# Refining a minibinder against an AsnC family transcriptional regulator

The target, an AsnC family regulator from Alphaproteobacteria: MDPTNRRLLELLSENSRQSATALGKTLGLSRTAVQDRIAKLEYSGVIAGYTAVLNVQEEDIEALISVEILGRPCLPVLKSLKGLQGVIKVLSLAGAVDAVVWVKVPSTKALTQLVDKIAEDQRIGAVQSQVILNDL

The starting 64-residue minibinder: SNPDIERMSQDEVRAFGKEVARRLFARYPGDDEILGRAPRLYRRIVSDPARAKATAAELAALLN

Backbone model:
């Protein structure tokens, strides 16, 4: 990867709300050159998107749900997990645990219901949930 | 030699049961009875260690 694009991506990952002019001053580039580079990185999919980091959702419970998958191929099972309400991310793993599902739900009751729904899939052999106590 | 189920630790019984269940899914992809029973038996191995060896034997019998 182009060293200038690598540095641009680092700056954007720290603060994607910086102006193209400000990024240009840091990188030694014109505003237009920065805009063109960002557009190409977005079009190529290197920049997959942008998001807001929120501090206002501290009431929800977050958990990691470890899953063993019995049926192959694993991908259809993983996609079905990804589609469930409350699921933020699905990580496919090597080893005894086949996937970890990161969830955010409004209560312990909602967590139990989600775990039970995951366990309804006969392709899933074992499910274990761990509530996240701190995100440092 | 091949150790029988009775010599397995709980971790070994669980790993054995998982492998058997995976083989059942691969061998009988359209058999609703086996594909319903295999996960239930595997989950019982995990949840009831006192009976895990007997349950693993029941699960393994489905391969025959």
């Amino acid at each position: 990867m182009d060293p200038t694009n690598r540095r641009l991506l680092e700056l954007l990952s720290e603060n994607s709300r910086q102006s193209a002019t400000a990024l240009g001053k840091t990188l030694g580039l014109s505003r237009t050159a920065v805009q063109d580079r960002i557009a190409k990185l977005e079009y190529s999919g290197v920049i997959a998107g942008y998001t807001a980091v929120l501090n206002v959702q501290e009431e929800d419970i977050e958990a990691l749900i470890s899953v063993e998958i019995l049926g192959r191929p694993c991908l259809p099972v993983l996609k079905s997990l990804k589609g469930l309400q409350g699921v933020i991310k699905v990580l496919s793993l090597a080893g005894a645990v086949d996937a970890v599902v990161w969830v955010k739900v409004p209560s312990t009751k909602a967590l139990t219901q989600l775990v039970d729904k995951i366990a309804e899939d006969q392709r899933i052999g074992a499910v274990q949930s761990q509530v996240i106590l701190n995100d440092l | 030699s091949n150790p029988d189920i009775e010599r397995m630790s709980q971790d070994e019984v669980r790993a054995f049961g998982k492998e058997v269940a995976r083989r059942l899914f691969a061998r009988y992809p359209g058999d609703d009875e086996i594909l319903g029973r295999a996960p239930r038996l595997y989950r019982r191995i995990v949840s009831d260690p006192a009976r895990a060896k007997a349950t693993a034997a029941e699960l393994a019998a489905l391969l025959n």

The site comprised the target's strand residues Glu68, Ile69 and Asp98, nearby loops bearing Leu70, Arg72 and Ala96, and the stretch from Ala119 to Gly125. The binder met it with two helices. All structures and binding effects here were computed rather than measured, and would need experimental confirmation.

Each candidate was built on, and compared with, the best design so far, called the incumbent. Replacements always refer to the binder.

## The surface around Glu68 and Leu70

The first candidate combined K18Q and Y42R. In helix 1, Lys18 had packed against the target's Glu68, formed a salt bridge with Asp98 and hydrogen-bonded to the Ala96 backbone. In helix 2, Tyr42 had hydrogen-bonded to Glu68 and rested on it, Leu70 and Gly125. Predicted binding was much weaker than the incumbent's, and no reliable pose emerged. Losing the lysine's charge, the aromatic ring or both may have been responsible.

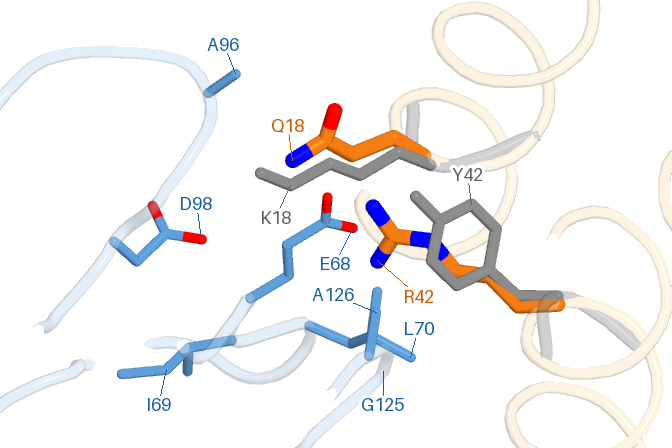
K18Q and Y42R overlaid on the incumbent's pose near Glu68, Leu70 and Asp98, with old side chains gray, new ones orange and target residues blue. In every panel, a dashed line is a polar contact in that particular model; the text goes by what most predictions agree on, which may be fewer bonds.

Next came R22Q and P39T. Arg22, in helix 1, had contacted the target's Leu70 and Ile69 backbone and paired with Asp98, but lay near the like-charged Arg72. Pro39, in helix 2, had leaned on Gln122. Introducing the pair greatly raised predicted binding, and this became the incumbent. Gln22 gave up the salt bridge but kept the Ile69 and Leu70 contacts, while Thr39 added packing on Leu70 and a hydrogen bond to the Gln122 backbone. The binder's Asp32 and Gly36 also bonded to Gln122. Relieved repulsion and the new hydroxyl could both have helped.

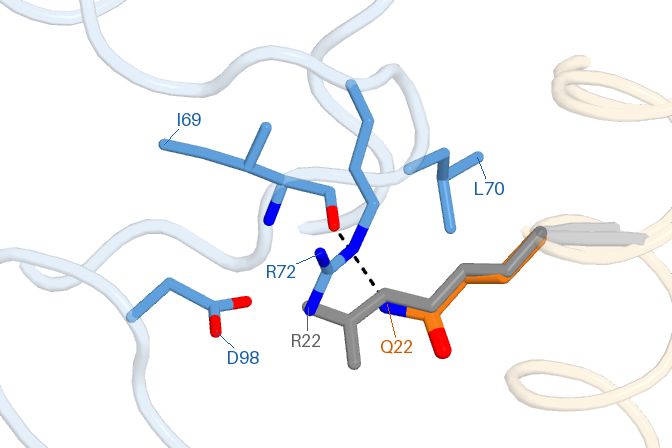
R22Q beside the target's Ile69, Leu70, Arg72 and Asp98.

## The stretch from Ala119 to Gly125

L35V and R43P both altered helix 2. Leu35 had grazed the target's Gln122, while Arg43 had hydrogen-bonded to the backbone of Ala119, Asp121 and Ile124. The computed verdict was strongly detrimental. Val35 settled against Gln122, but Pro43 only brushed Gly125, and the bonds from the binder's Asp32 and Gly36 disappeared. Proline cannot donate hydrogen bonds and tends to distort helices, making it the likelier culprit.

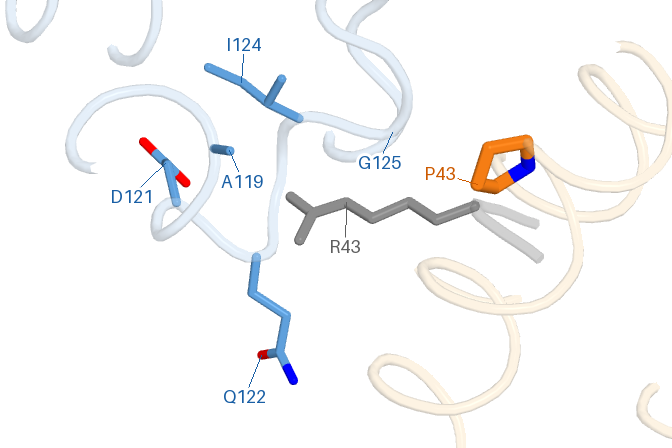
R43P facing the target's Ala119, Asp121, Ile124 and Gly125.

Another candidate carried R7A and F25Y. Arg7, in a loop, had no lasting target contact, whereas Phe25, in helix 1, had lain against Leu70, Gly71, Gln122 and Arg123. With these replacements, the binder was expected to bind more tightly, and both were kept. Ala7 stayed clear of the target. Tyr25 retained most of the packing and hydrogen-bonded to the Gln122 backbone, plausibly supplying the gain. The binder's Gln22 also engaged Arg72, although Asp32 and Gly36 lost their bonds to Gln122.

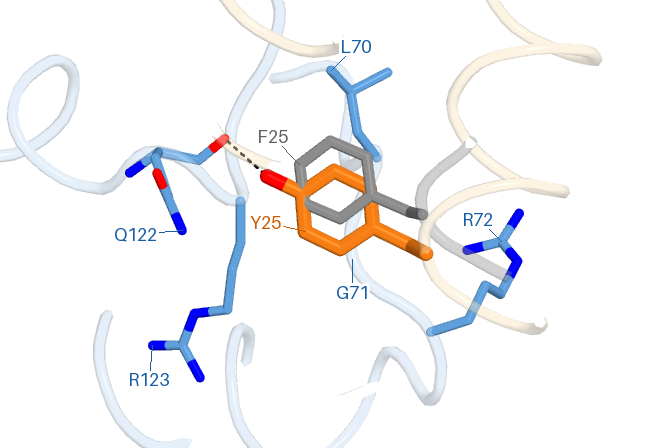
F25Y among the target's Leu70, Gly71, Arg72, Gln122 and Arg123.

A21L and D32F enlarged two side chains. Ala21, in helix 1, had sat against the target's Leu70, and Asp32, in helix 2, had only skimmed Gln122. The variant showed a large loss in predicted affinity, with no dependable model of the complex. Leucine may have crowded Leu70, though the phenylalanine could also have been at fault.

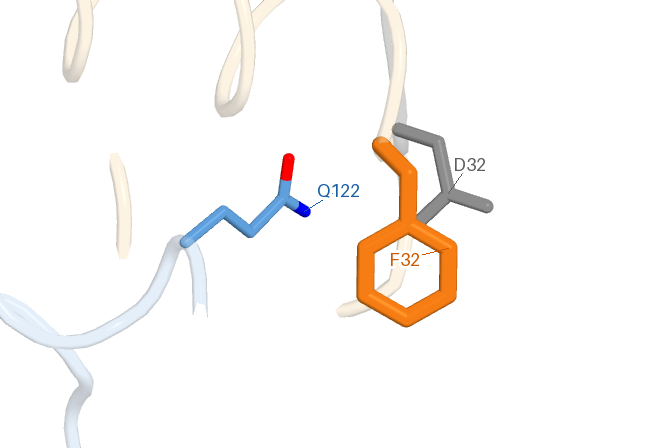
D32F overlaid on the incumbent's pose near the target's Gln122.

## The binder's contacts with Glu68 and Gly125

R14W and Y42L replaced Arg14, a helix 1 residue salt-bridged to the target's Glu68, and Tyr42, which hydrogen-bonded to the same glutamate. The modelled change in binding was a steep decrease, and the binder could not be placed reliably. Neither new side chain offered a positive charge or a hydroxyl, which probably left Glu68 poorly matched.

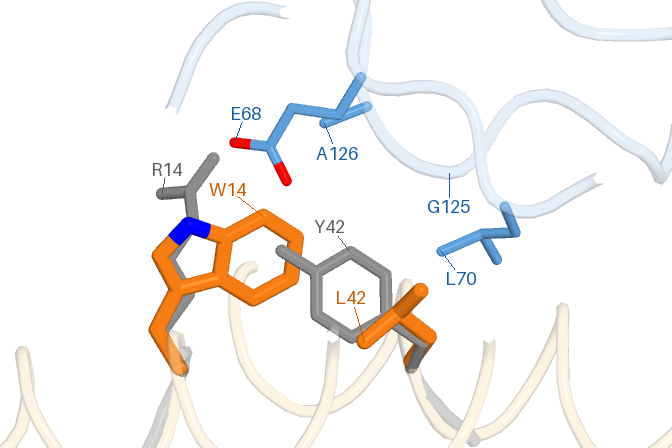
R14W and Y42L overlaid on the incumbent's pose near the target's Glu68, Leu70 and Gly125.

F16Y and R43K were tried together. Phe16, in helix 1, had no persistent target contact, while Arg43 still bonded to the backbone of Ala119, Asp121 and Ile124. Predicted binding was about as strong as in the incumbent, which stayed. Tyr16 remained out of contact. Lys43 kept only the Ala119 bond and the packing on Gly125, suggesting that a long, positive hydrogen-bond donor mattered more than arginine's full network.

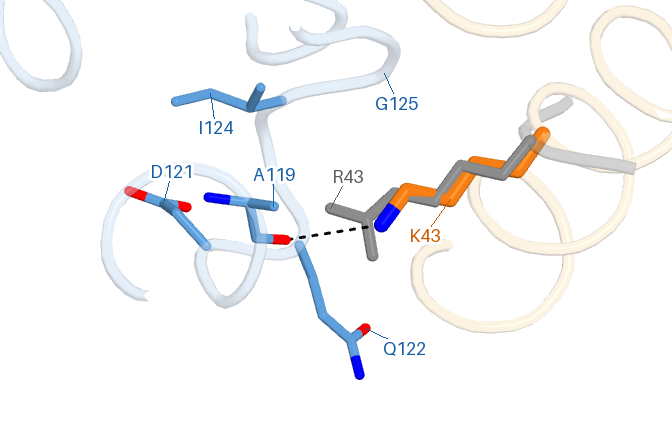
R43K beside the target's Ala119, Asp121, Ile124 and Gly125.

Y42M and R43E changed neighbours that had both packed on the target's Gly125 and had bonded to Glu68 and the loop backbone, respectively. Introducing them sharply lowered predicted binding and left the pose uncertain. Methionine lacks tyrosine's hydroxyl, and glutamate would be expected to repel backbone carbonyl oxygens, so either could have hurt.

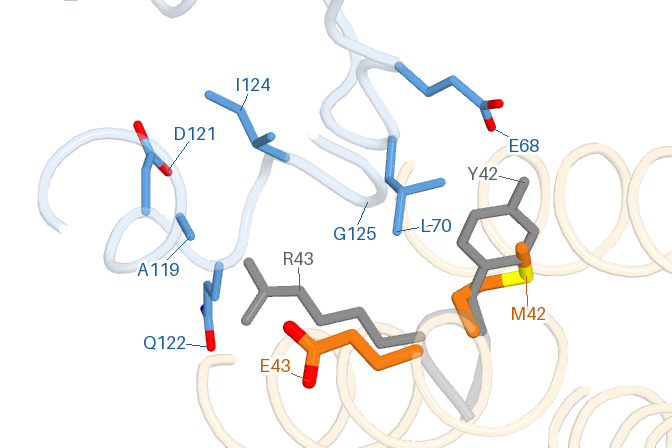
Y42M and R43E overlaid on the incumbent's pose near the target's Glu68, Leu70, Ala119, Asp121 and Gly125.

R14Y and Y42T again changed the arginine and tyrosine that held the target's Glu68. The pair was computed to be highly detrimental, yielding no trustworthy pose. Both new residues had hydroxyls, but Tyr14 lacked the charge, and Thr42 was probably too short to span Glu68 and Leu70.

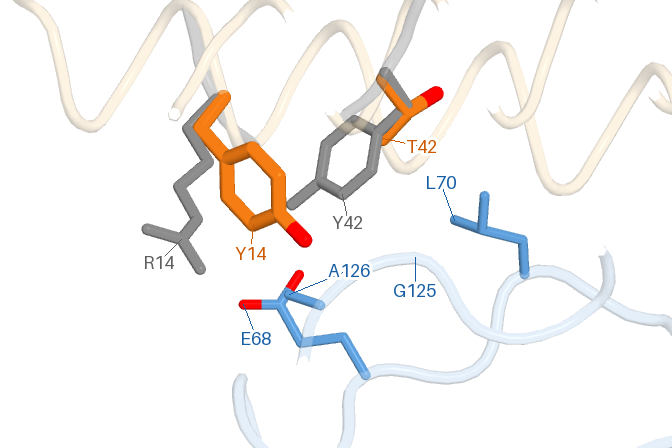
R14Y and Y42T overlaid on the incumbent's pose near the target's Glu68, Leu70 and Gly125.

## The Arg72 and Gln122 side

A26Y and D32I fell at the rim, where Ala26 of helix 1 had grazed the target's Arg72 and Asp32 had grazed Gln122. With them, the binder was expected to bind less tightly. Tyr26 still only brushed Arg72, and Ile32 made no consistent contact. These small differences did not explain the decline.

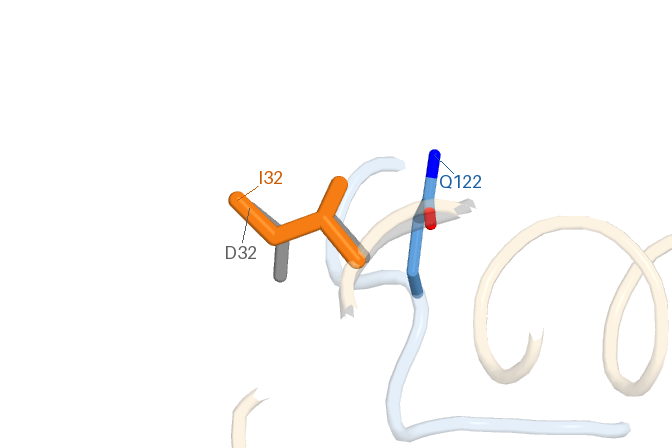
D32I near the target's Gln122.

Y25F and T39V changed residues that had each packed on the target's Leu70 and hydrogen-bonded to the Gln122 backbone. The result was a large loss in modelled affinity, without a credible pose. Both replacements removed a hydroxyl. Phe25 had worked earlier alongside Thr39, so suspicion fell on Val39 or on the combined loss.

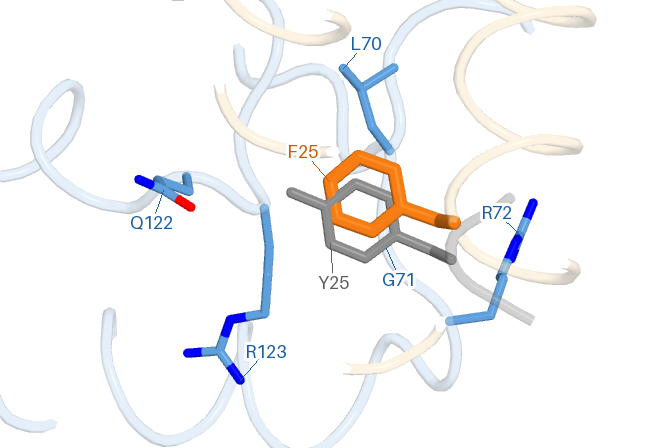
Y25F among the target's Leu70, Gly71, Gln122 and Arg123.

## The acidic patch and the periphery

K18M and Y42N replaced the lysine that reached the target's Asp98 and Ala96 and the tyrosine lying across Glu68, Leu70 and Gly125. Predicted binding decreased drastically, and the binder's placement became uncertain. Methionine offered length without charge and asparagine polarity without a broad ring, so either may have fitted poorly.

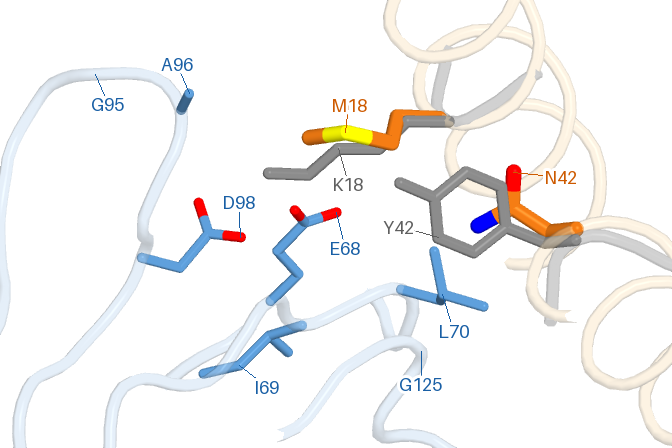
K18M and Y42N overlaid on the incumbent's pose near the target's Glu68, Leu70, Ala96 and Asp98.

S9T and E33A altered a loop serine and a helix 2 glutamate, neither in regular contact with the target. Modelled binding was about as strong as before, and the incumbent stayed. The new residues also kept away from the target, which probably explained the indifference.

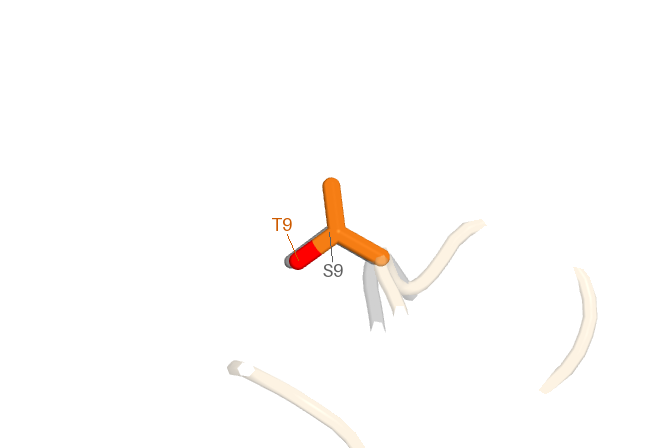
S9T, with no target residue close enough to draw.

R14K and A26E changed the arginine paired with the target's Glu68 and the alanine at the edge of Arg72. Introducing them left predicted binding essentially intact, and they were not adopted. Lys14 preserved the salt bridge, suggesting that either positive residue could serve, while Glu26 packed against Arg72.

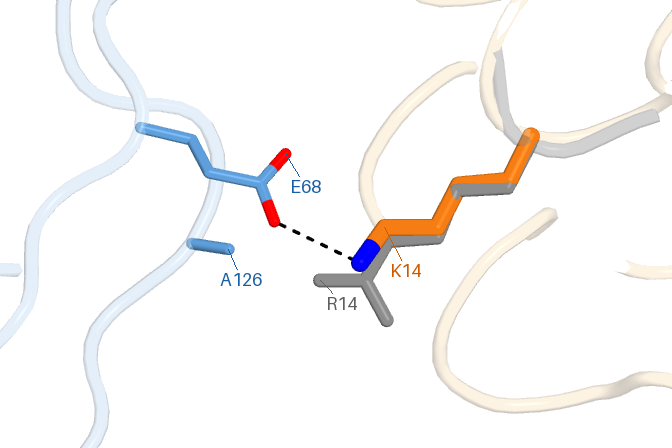
R14K beside the target's Glu68 and Ala126.

A26E was then paired with V13A, at a helix 1 position with no stable target contact. The computed verdict was beneficial, and this became the incumbent. Glu26 again packed on Arg72, Ala13 stayed out of contact, and the binder's Val46 gained packing on Ala126. Glutamate plausibly suited its positive neighbour, but no salt bridge appeared and it had brought no gain alongside R14K, so neither replacement earned sole credit.

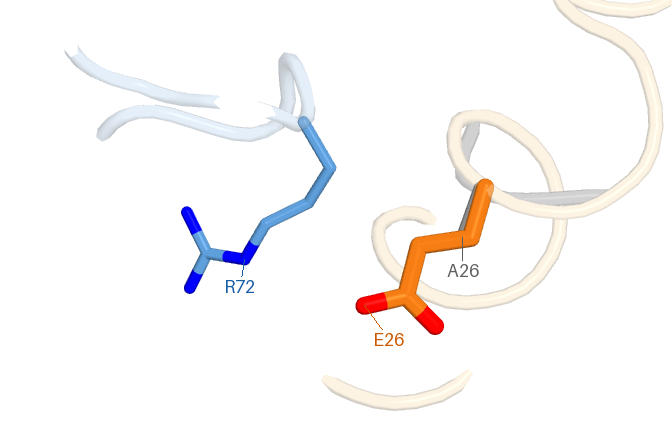
A26E beside the target's Arg72.

Y42R and R43Y swapped the tyrosine facing the target's Glu68 and Leu70 with the arginine facing its Ala119 to Gly125 stretch. With the swap, the binder was expected to bind far less tightly, and no convincing pose remained. The ring and the charge apparently each belonged in their original places.

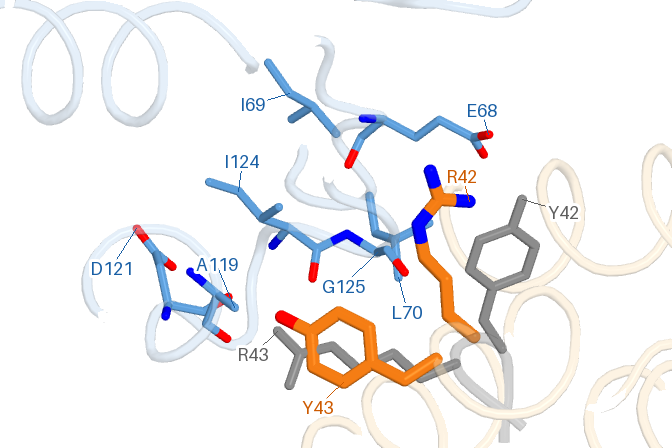
Y42R and R43Y overlaid on the incumbent's pose near the target's Glu68, Leu70, Ala119, Asp121 and Gly125.

## The whole interface

The best design carried R7A, V13A, R22Q, F25Y, A26E and P39T. It had a confidently modelled interface and was predicted to bind far better than the start.

Its sequence: SNPDIEAMSQDEARAFGKEVAQRLYERYPGDDEILGRATRLYRRIVSDPARAKATAAELAALLN

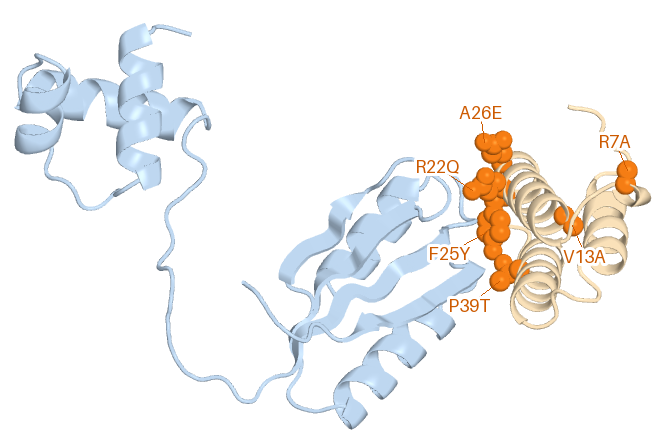
The final complex, with the target pale blue, the binder pale orange and side chains that differ from the start as orange spheres.

The predictions favored positive side chains at binder positions 14 and 18, facing the target's Glu68 and Asp98, and at 43, facing the backbone around Ala119. Lysine appeared to serve about as well as arginine at 14 and 43. Around the target's Leu70, they favored small Ala21, the rings of Tyr25 and Tyr42, and Thr39, with hydroxyls reaching Glu68 and the Gln122 backbone. Near Arg72, they favored neutral Gln22 and accommodated Glu26.

They disfavored candidates that replaced Tyr42, removed the charge at 14, 18 or 43, enlarged Ala21, made Asp32 hydrophobic or stripped the hydroxyls from 25 and 39 together. Because replacements always came in pairs, these preferences remained inferences about individual positions.